Mutating a nanobody against a TolA domain

The target is the cell envelope integrity TolA C-terminal domain-containing protein of Photobacterium leiognathi, possibly just one domain of it: MTQYSGVYMRLLREEMGNLSAYLGSECSLNMHLSDKGLVERVEMQSQSKLCRVAFNAIWEIAFFPLPADKQDADKLRDVKLLVSPQ

The starting binder is a 126-residue nanobody: EVQLVESGGGLVQAGDSLRLSCTASGRIFGGNVMAWFRQAPGKEREFVSVISTNYGIADYADSVRGRFSISADSAKNTVYLQMNSLKPEDTAVYYCAVPDPSGSTISLNSAENYHWGQGTQVTVSS

Computed backbone of the complex, before any changes:
């Protein structure tokens, strides 16, 4: 995992807010970004309520930062996100 | 329920410009993303342009890049598509679109899982 995976998860958690209703649940999503960091595609792996919250939050953020290094940026354009409230 | 109303279509000559508008009303899922697609007779709908209104980030299909420009007026819940240097190949019904949250996959550059307006006809004569 790169340091930018942690940034993406922080942005997502900030947008989702309080997840106490979903403790013990898990959601996996695939996210694809343009070369400018614009969310181009999101695919959720399940239809749970947690996944709906995360899916909606990604589209509300709409833009995820990419590092200046092109090699690192290209790796972060196709991202798997795991949301697992404790 | 979301409603999308496109306007500004018409008949123009090759080389002319035309500006389309799309106004959204009702609840808009992820109200930060709005897109334009088009459908020529006998073809599938194809992606034209998308904008993230929060960040002002836009993207375009290669066939229109450099000729079309998308912009937004968030105060009016409206996006615009400025179409310059129009070609007969641009003839199509143009649709405004927003992501449909009921699906499990949304892709901005594909016709999957969008809410659609009714469309506005653009005809470019040679």
């Amino acid at each position: 995992m790169t340091q930018y995976s942690g940034v993406y998860m922080r942005l997502l958690r900030e947008e989702m807010g309080n997840l106490s209703a979903y403790l013990g649940s898990e959601c996996s999503l695939n996210m694809h970004l343009s070369d400018k960091g614009l969310v181009e595609r999101v695919e959720m792996q399940s239809q749970s309520k947690l996944c709906r919250v995360a899916f909606n939050a990604i589209w509300e953020i709409a833009f995820f930062p990419l590092p200046a290094d092109k090699q690192d940026a290209d790796k972060l354009r196709d991202v798997k996100l795991l949301v697992s409230p404790q | 329920e979301v409603q999308l109303v496109e306007s500004g279509g018409g008949l123009v000559q090759a080389g002319d410009s035309l500006r389309l508008s799309c106004t959204a009303s009702g609840r808009i899922f992820g109200g930060n993303v709005m897109a334009w697609f088009r459908q020529a007779p006998g073809k599938e709908r194809e992606f034209v342009s998308v904008i993230s209104t929060n960040y002002g980030i836009a993207d375009y299909a290669d066939s229109v890049r450099g000729r079309f420009s998308i912009s937004a007026d968030s105060a009016k819940n409206t996006v615009y598509l400025q179409m310059n240097s129009l070609k007969p190949e641009d003839t199509a019904v143009y649709y405004c679109a927003v992501p449909d949250p009921s699906g499990s996959t949304i892709s901005l550059n594909s016709a999957e899982n969008y809410h659609w307006g009714q469309g506005t006809q653009v005809t470019v004569s040679s």

The site spans a helical face of the target (R52, F55, N56, W59, E60), a strand (E40 to M44) and loop residues including K36, L38 and F63. The binder's CDR3 pairs with the strand and reaches the helix, CDR1 meets the helix, and CDR2 covers the loops. Numbering is sequential along each chain, not an antibody scheme.

All structures and binding effects here are computed predictions, not experimental findings. Each variant is made from the best design so far, called the parent sequence, and mutated positions are always the binder's.

Q: The first variant has F to L at position 29, which packs on target F55, N56 and W59, and D to W at position 59, near target E40. Is it predicted to bind less or more avidly than the parent sequence?

A: Less avidly. The model cannot place it reliably. A smaller side chain against the helix or a bulky one beside the loops could be responsible.

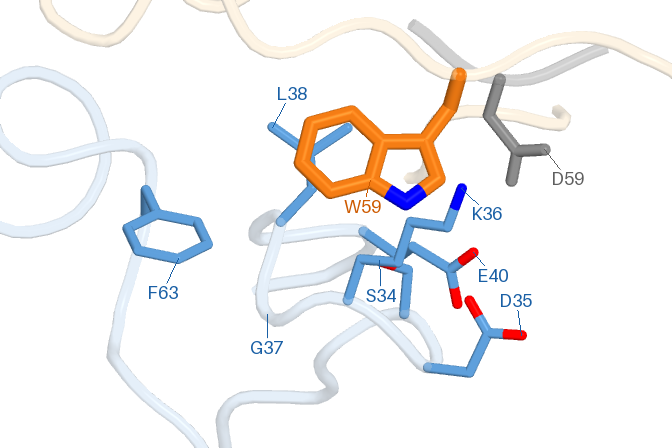
D to W at position 59 near target D35, K36, L38 and E40, with the old side chain gray, the new one orange and target residues blue. Throughout, dashed lines are the polar contacts of just the one model drawn; the text counts only contacts that most of the models share.

Q: Take N to K at position 32, which has no steady contact, and Y to W at position 55, which touches target F63 and hydrogen-bonds to the I61 backbone. Does predicted affinity rise or fall?

A: Neither; it is about conserved. Binder K32 forms a salt bridge with target E60 and binder W55 keeps the tyrosine's contacts, but binder F29 and I57 lose some packing, perhaps cancelling any gain.

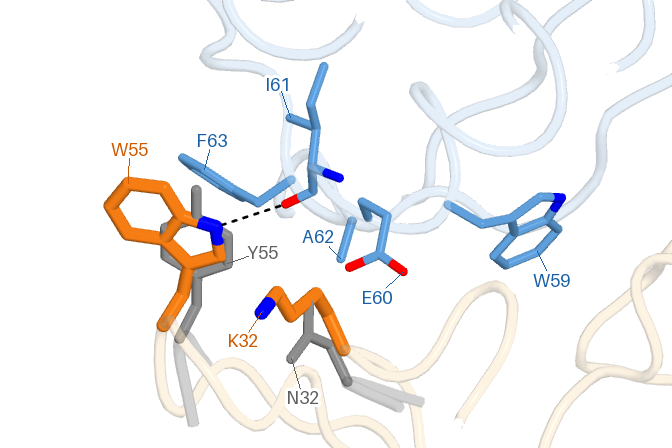
Y to W at position 55 and N to K at position 32, with target W59 to F63.

Q: Binder S104 pairs backbones with target M44 and packs on it, while binder S107 touches target R41. Does a variant with S to G at position 104 and S to A at position 107 outperform the parent in the model?

A: No, they perform alike. Glycine loses the packing but keeps the backbone bond, and alanine still touches R41, so neither hydroxyl appears essential.

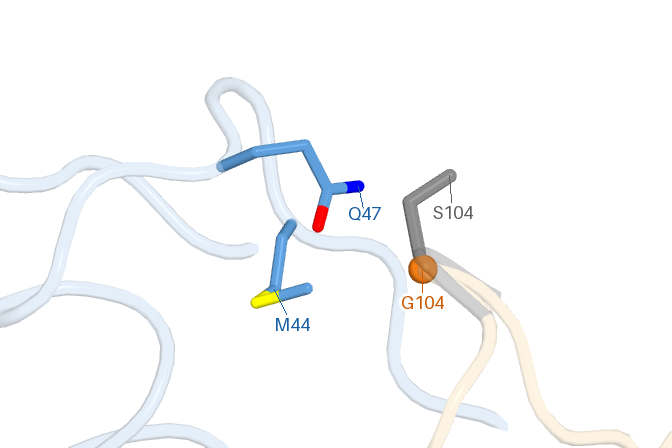
S to G at position 104, with target M44 and Q47.

Q: Binder P101 bonds through its backbone to target R52, and binder I106 pairs with target V42 and packs on F55 and W59. Do P to I at position 101 and I to V at position 106 weaken predicted binding?

A: No, they strengthen it, and this variant becomes the parent. Both positions keep their contacts, and binder I101 adds packing on target N56 and W59, which binder F29 gives up. Covering the tryptophan with isoleucine plausibly helps, though neither mutation is tested alone.

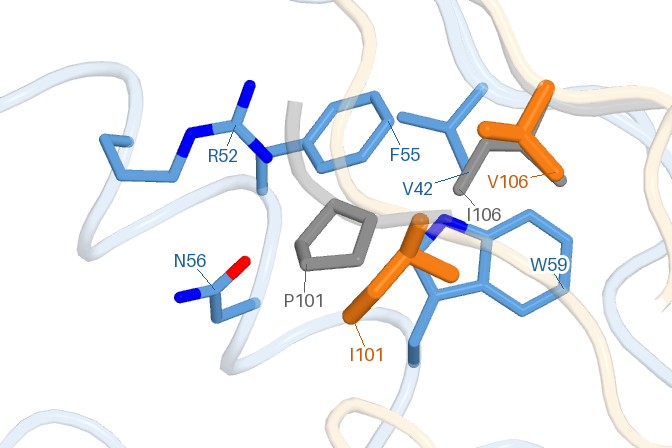
I to V at position 106 and P to I at position 101, with target V42, R52, F55, N56 and W59.

Q: Binder N32 now hydrogen-bonds to target E60, and the S102 backbone to target R52. What consequence do N to Q at position 32 and S to L at position 102 have?

A: Predicted binding becomes weaker, with no dependable pose. The longer glutamine may misplace its amide, or leucine may disturb the turn beside R52.

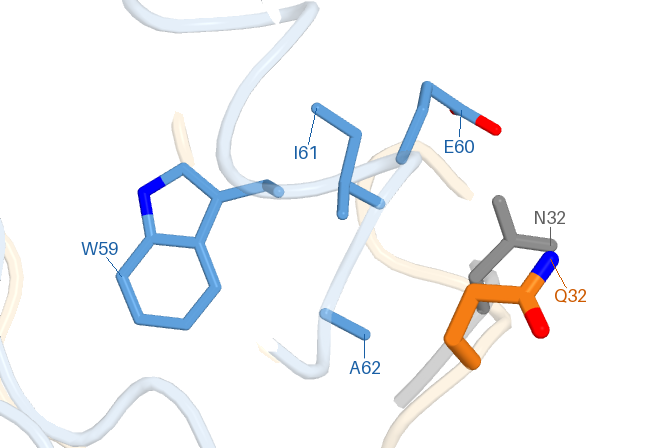
N to Q at position 32, with target W59 to A62.

Q: Next come F to K at position 29, now only grazing target E60, and V to Y at position 106, which sits on target F55 and W59. Is the expected binding less or more avid?

A: Less avid, and the placement is uncertain. Tyrosine is probably too large for a spot that takes valine or isoleucine, although the lysine may contribute.

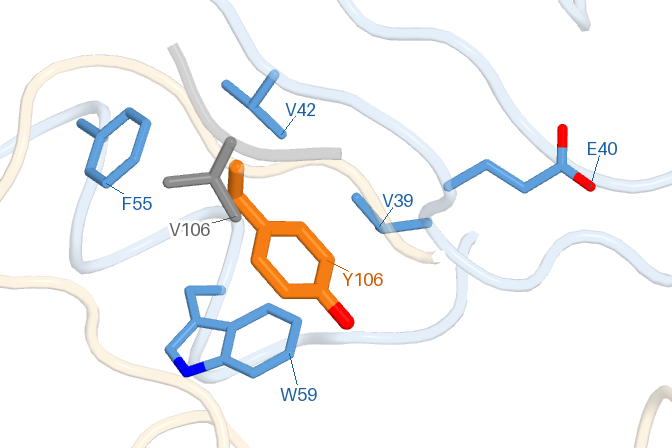
V to Y at position 106, with target V42, F55 and W59.

Q: Binder D59 lies near target D35, and binder L108 pairs with target E40 and packs on it and W59. With D to E at position 59 and L to D at position 108, is affinity predicted to be gained or lost?

A: It is lost, and no convincing complex emerges. Aspartate likely replaces hydrophobic packing with repulsion from E40, while glutamate keeps a negative charge near D35.

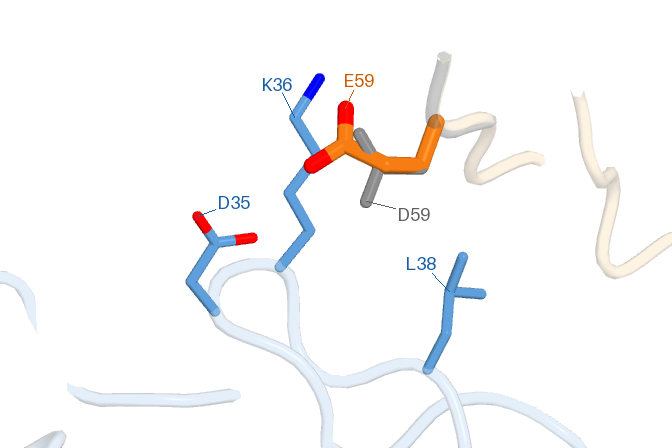
D to E at position 59, laid onto the parent's pose, with target D35, K36 and L38.

Q: Consider Y to E at position 55, which rests on target F63, and D to R at position 59, near target D35. Is this variant predicted to outperform the parent?

A: No, they perform alike. Binder E55 still touches F63, and binder R59 makes a salt bridge with target E40. The better charge match may be offset by losing the aromatic ring.

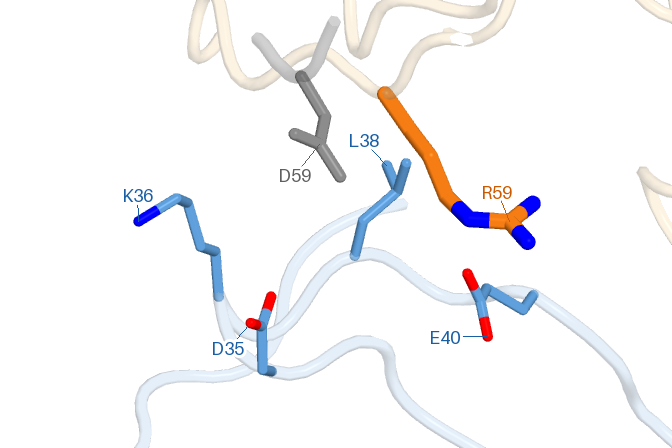
D to R at position 59, with target D35, K36, L38 and E40.

Q: This variant has N to R at position 54, which grazes target E60; S to G at position 104, on target M44; and L to I at position 108, on target E40 and W59. Is it a weaker binder in the model?

A: No, binding is essentially unchanged. Binder R54 gains a salt bridge with target E15 and I108 keeps the leucine's contacts, while G104 loses its packing on M44.

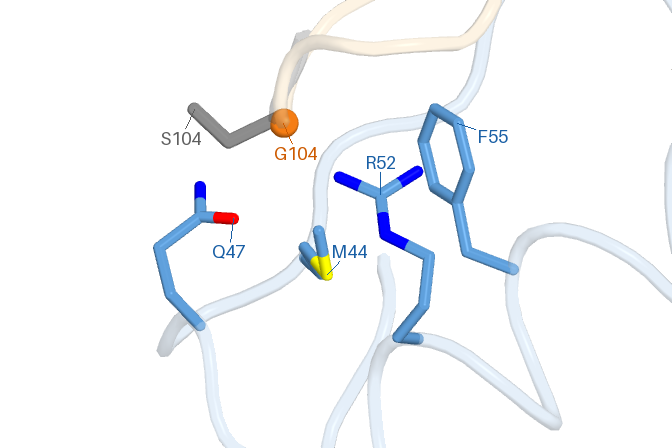
S to G at position 104, with target M44, Q47, R52 and F55.

Q: Binder I101 and S102 both bond to target R52 through their backbones, and I101 packs on target N56 and W59. What follows from I to V at position 101 and S to P at position 102?

A: Predicted binding becomes far weaker, without a trustworthy pose. Proline may distort the backbone that holds R52, and valine offers less to pack with.

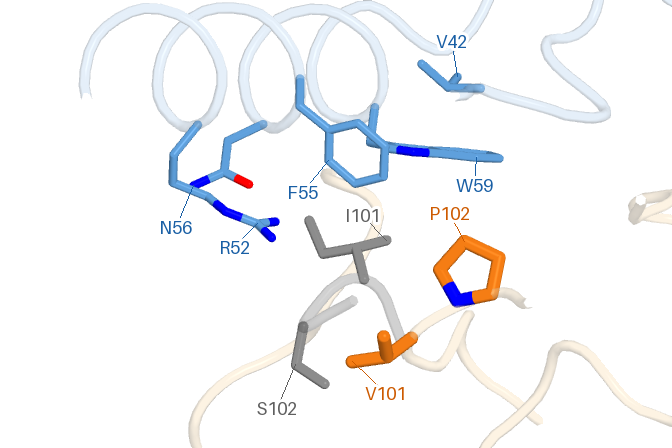
I to V at position 101 and S to P at position 102, laid onto the parent's pose, with target R52, F55, N56 and W59.

Q: Binder Y55 and I57 both touch target F63, and I57 also meets L38. With Y to S at position 55 and I to V at position 57, is modelled binding less or more avid?

A: About equally avid. Valine keeps both contacts while serine only brushes F63, suggesting that position 55 contributes little.

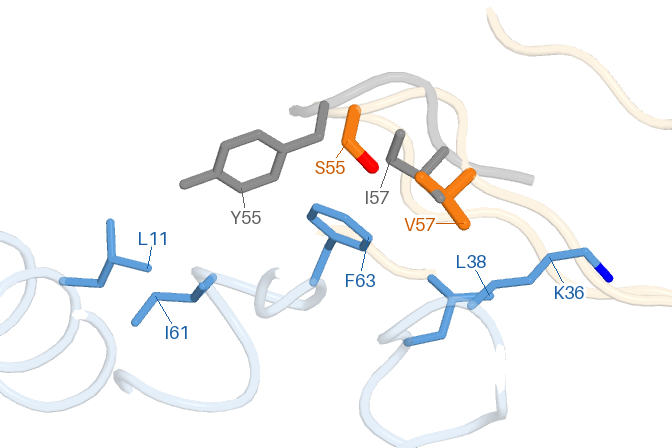
I to V at position 57 and Y to S at position 55, with target L38, I61 and F63.

Q: G to R at position 30, which skims target W59 and E60, joins N to R at position 54, near target E60, and L to I at position 108, on target E40 and W59. Does the variant gain or lose predicted affinity?

A: It gains affinity and becomes the parent. The binder R30 backbone bonds to E60, R54 pairs with target E15, and I108 keeps its contacts. Added positive charge may suit this acidic patch, but the last two mutations gave no gain alongside glycine at 104, so credit is uncertain.

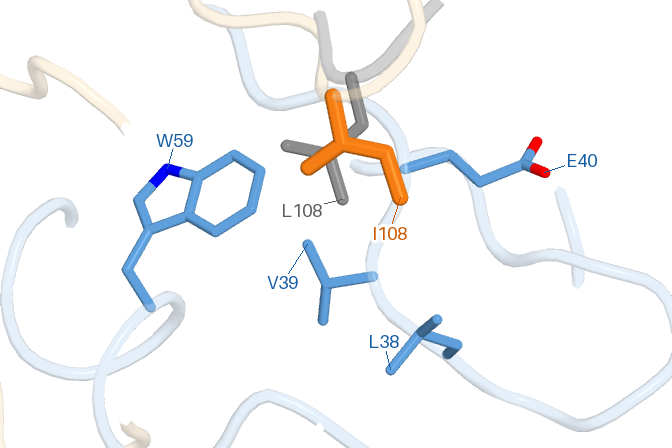
L to I at position 108, with target L38, V39, E40 and W59.

Q: Try R to Y at position 54, the partner of target E15, and V to D at position 106, on target F55 and W59. Does this outperform the parent in the model?

A: No, it underperforms by a wide margin and has no reliable pose. Tyrosine cannot form the salt bridge, and burying a charge against aromatic rings is probably costly.

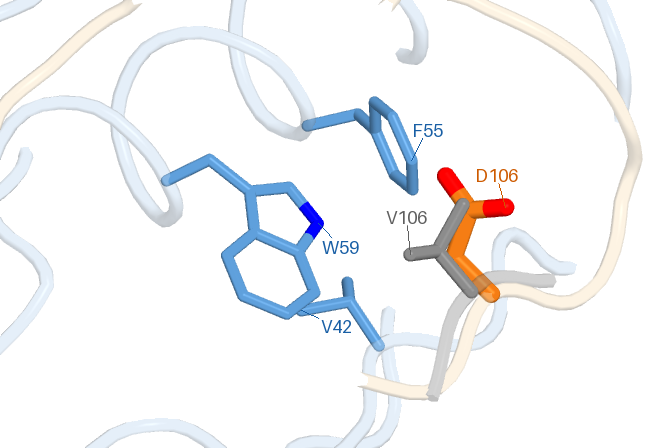
V to D at position 106, with target V42, F55 and W59.

Q: Binder S52 lightly touches target L38 and A62, and binder N109 just reaches target E40. Do S to A at position 52 and N to Y at position 109 make a weaker predicted binder?

A: No, a stronger one, which becomes the parent. Binder Y109 packs on E40 and hydrogen-bonds to it, while A52 stays marginal. Binder V33 and I108 also gain packing on target W59 and L38, respectively, so the benefit may be partly indirect.

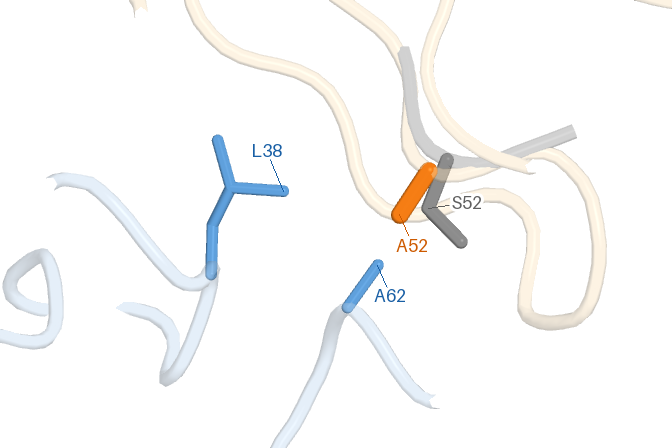
S to A at position 52, with target L38 and A62.

Q: What is the predicted consequence of R to S at position 30, now scarcely touching target E60, and S to A at position 104, on target M44?

A: Binding is about unchanged. Binder S30 remains peripheral, and A104 keeps the M44 contacts and reaches target Q47. The arginine at 30 seems dispensable here.

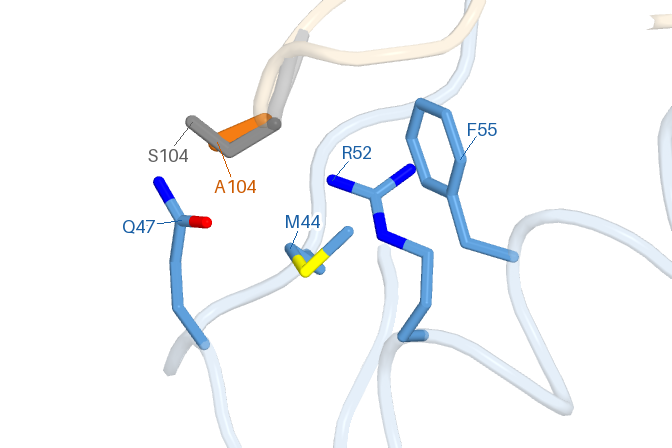
S to A at position 104, with target M44, Q47, R52 and F55.

Q: This variant has N to Y at position 32, on target E60; A to N at position 58, grazing target K36; and S to H at position 107, on target R41. Is it expected to bind less or more avidly?

A: Less avidly. Binder Y32 and H107 keep those contacts, and N58 adds hydrogen bonds to K36, so the contacts do not explain the decline.

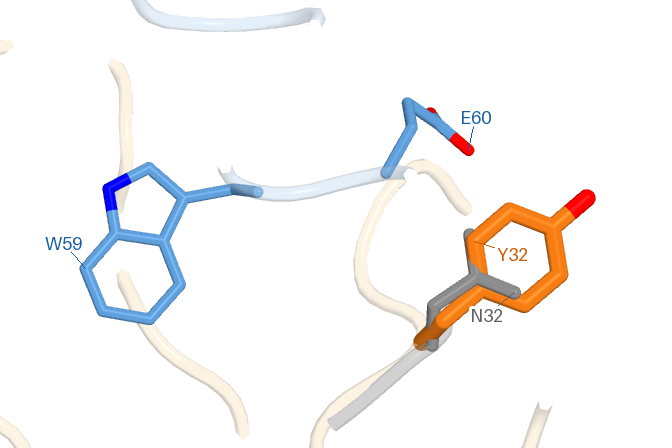
N to Y at position 32, with target W59 and E60.

Q: Binder P99 has no steady contact, and the G103 backbone bonds to target R52. Do P to L at position 99 and G to A at position 103 raise or lower predicted affinity?

A: They raise it, and both are carried forward. Binder L99 packs on target W59 and A103 keeps the R52 bond. Binder R54 and S104 add hydrogen bonds to the target E60 backbone and Q47, respectively. Further cover for W59 is a plausible cause, though not isolated.

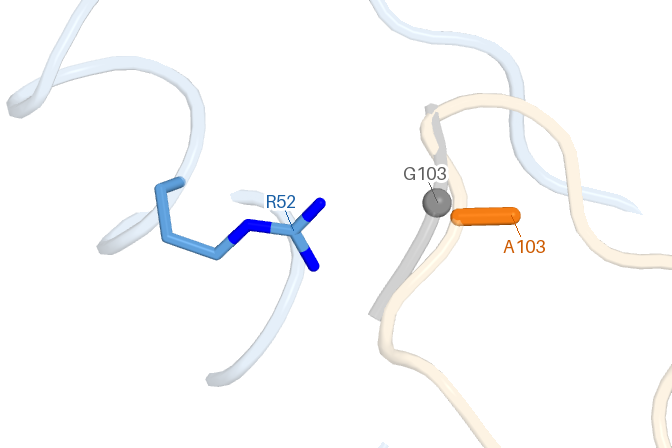
G to A at position 103, with target R52.

Q: The binder A58 backbone now bonds to target K36, and S104 contacts target M44 and Q47. Is a variant with A to M at position 58 and S to F at position 104 predicted to outperform the parent?

A: No, they perform alike. Binder M58 loses the K36 bond. F104 keeps the backbone pairing and packs on Q47 instead of bonding to it, suggesting room for a ring.

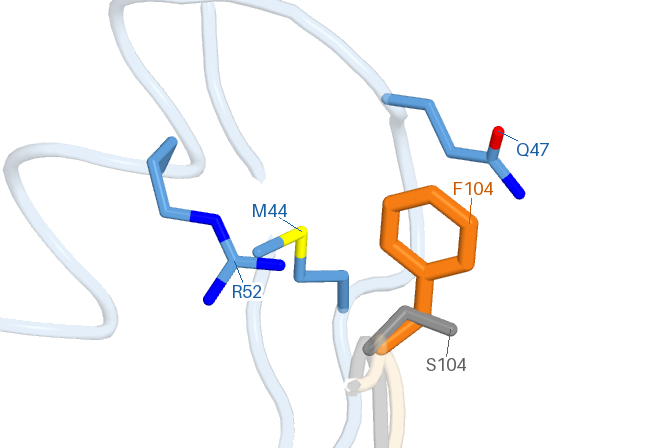
S to F at position 104, with target M44, Q47 and R52.

Q: Do A to F at position 103, which bonds to target R52, and S to Y at position 104, on target M44 and Q47, weaken modelled binding?

A: No, it is about unchanged. Both backbone bonds survive and binder Y104 packs on M44 and Q47. The main chain seems to do most of the work here.

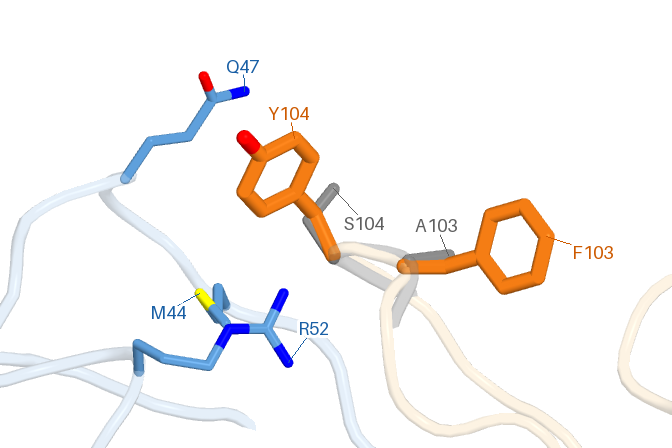
S to Y at position 104 and A to F at position 103, with target M44, Q47 and R52.

The best design is the parent sequence that last acquired L99 and A103. It also carries R30, A52, R54, I101, V106, I108 and Y109, has a confidently modelled interface, and is predicted to bind far better than the start: EVQLVESGGGLVQAGDSLRLSCTASGRIFRGNVMAWFRQAPGKEREFVSVIATRYGIADYADSVRGRFSISADSAKNTVYLQMNSLKPEDTAVYYCAVLDISASTVSIYSAENYHWGQGTQVTVSS

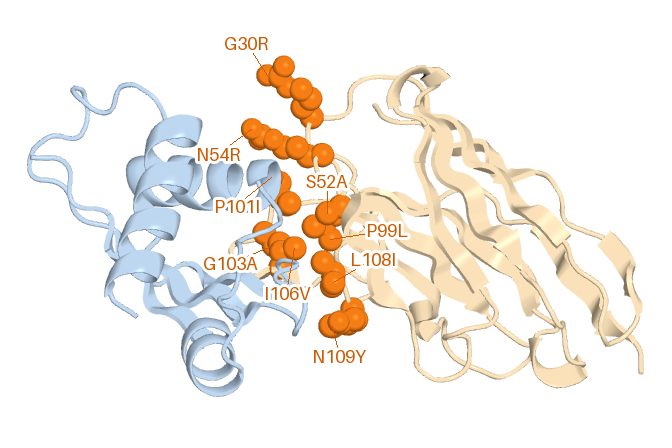
The final complex, with the target pale blue, the binder pale orange and side chains that differ from the start as orange spheres.

The predictions favor a CDR3 whose backbone pairs with target M44, V42 and E40 through positions 104, 106 and 108, and holds target R52 through positions 101 to 103. They favor aliphatic side chains around target W59: leucine at 99, isoleucine at 101, valine at 106 and isoleucine or leucine at 108. At the edges, the best design sets arginine at 54 against target E15 and tyrosine at 109 against target E40. Positions 55, 103 and 104 tolerate varied side chains.

The predictions disfavor variants with aspartate at 106 or 108, tyrosine at 106, or proline or leucine at 102, although each was tried alongside another mutation. An extra salt bridge or hydrogen bond does not by itself promise better predicted binding.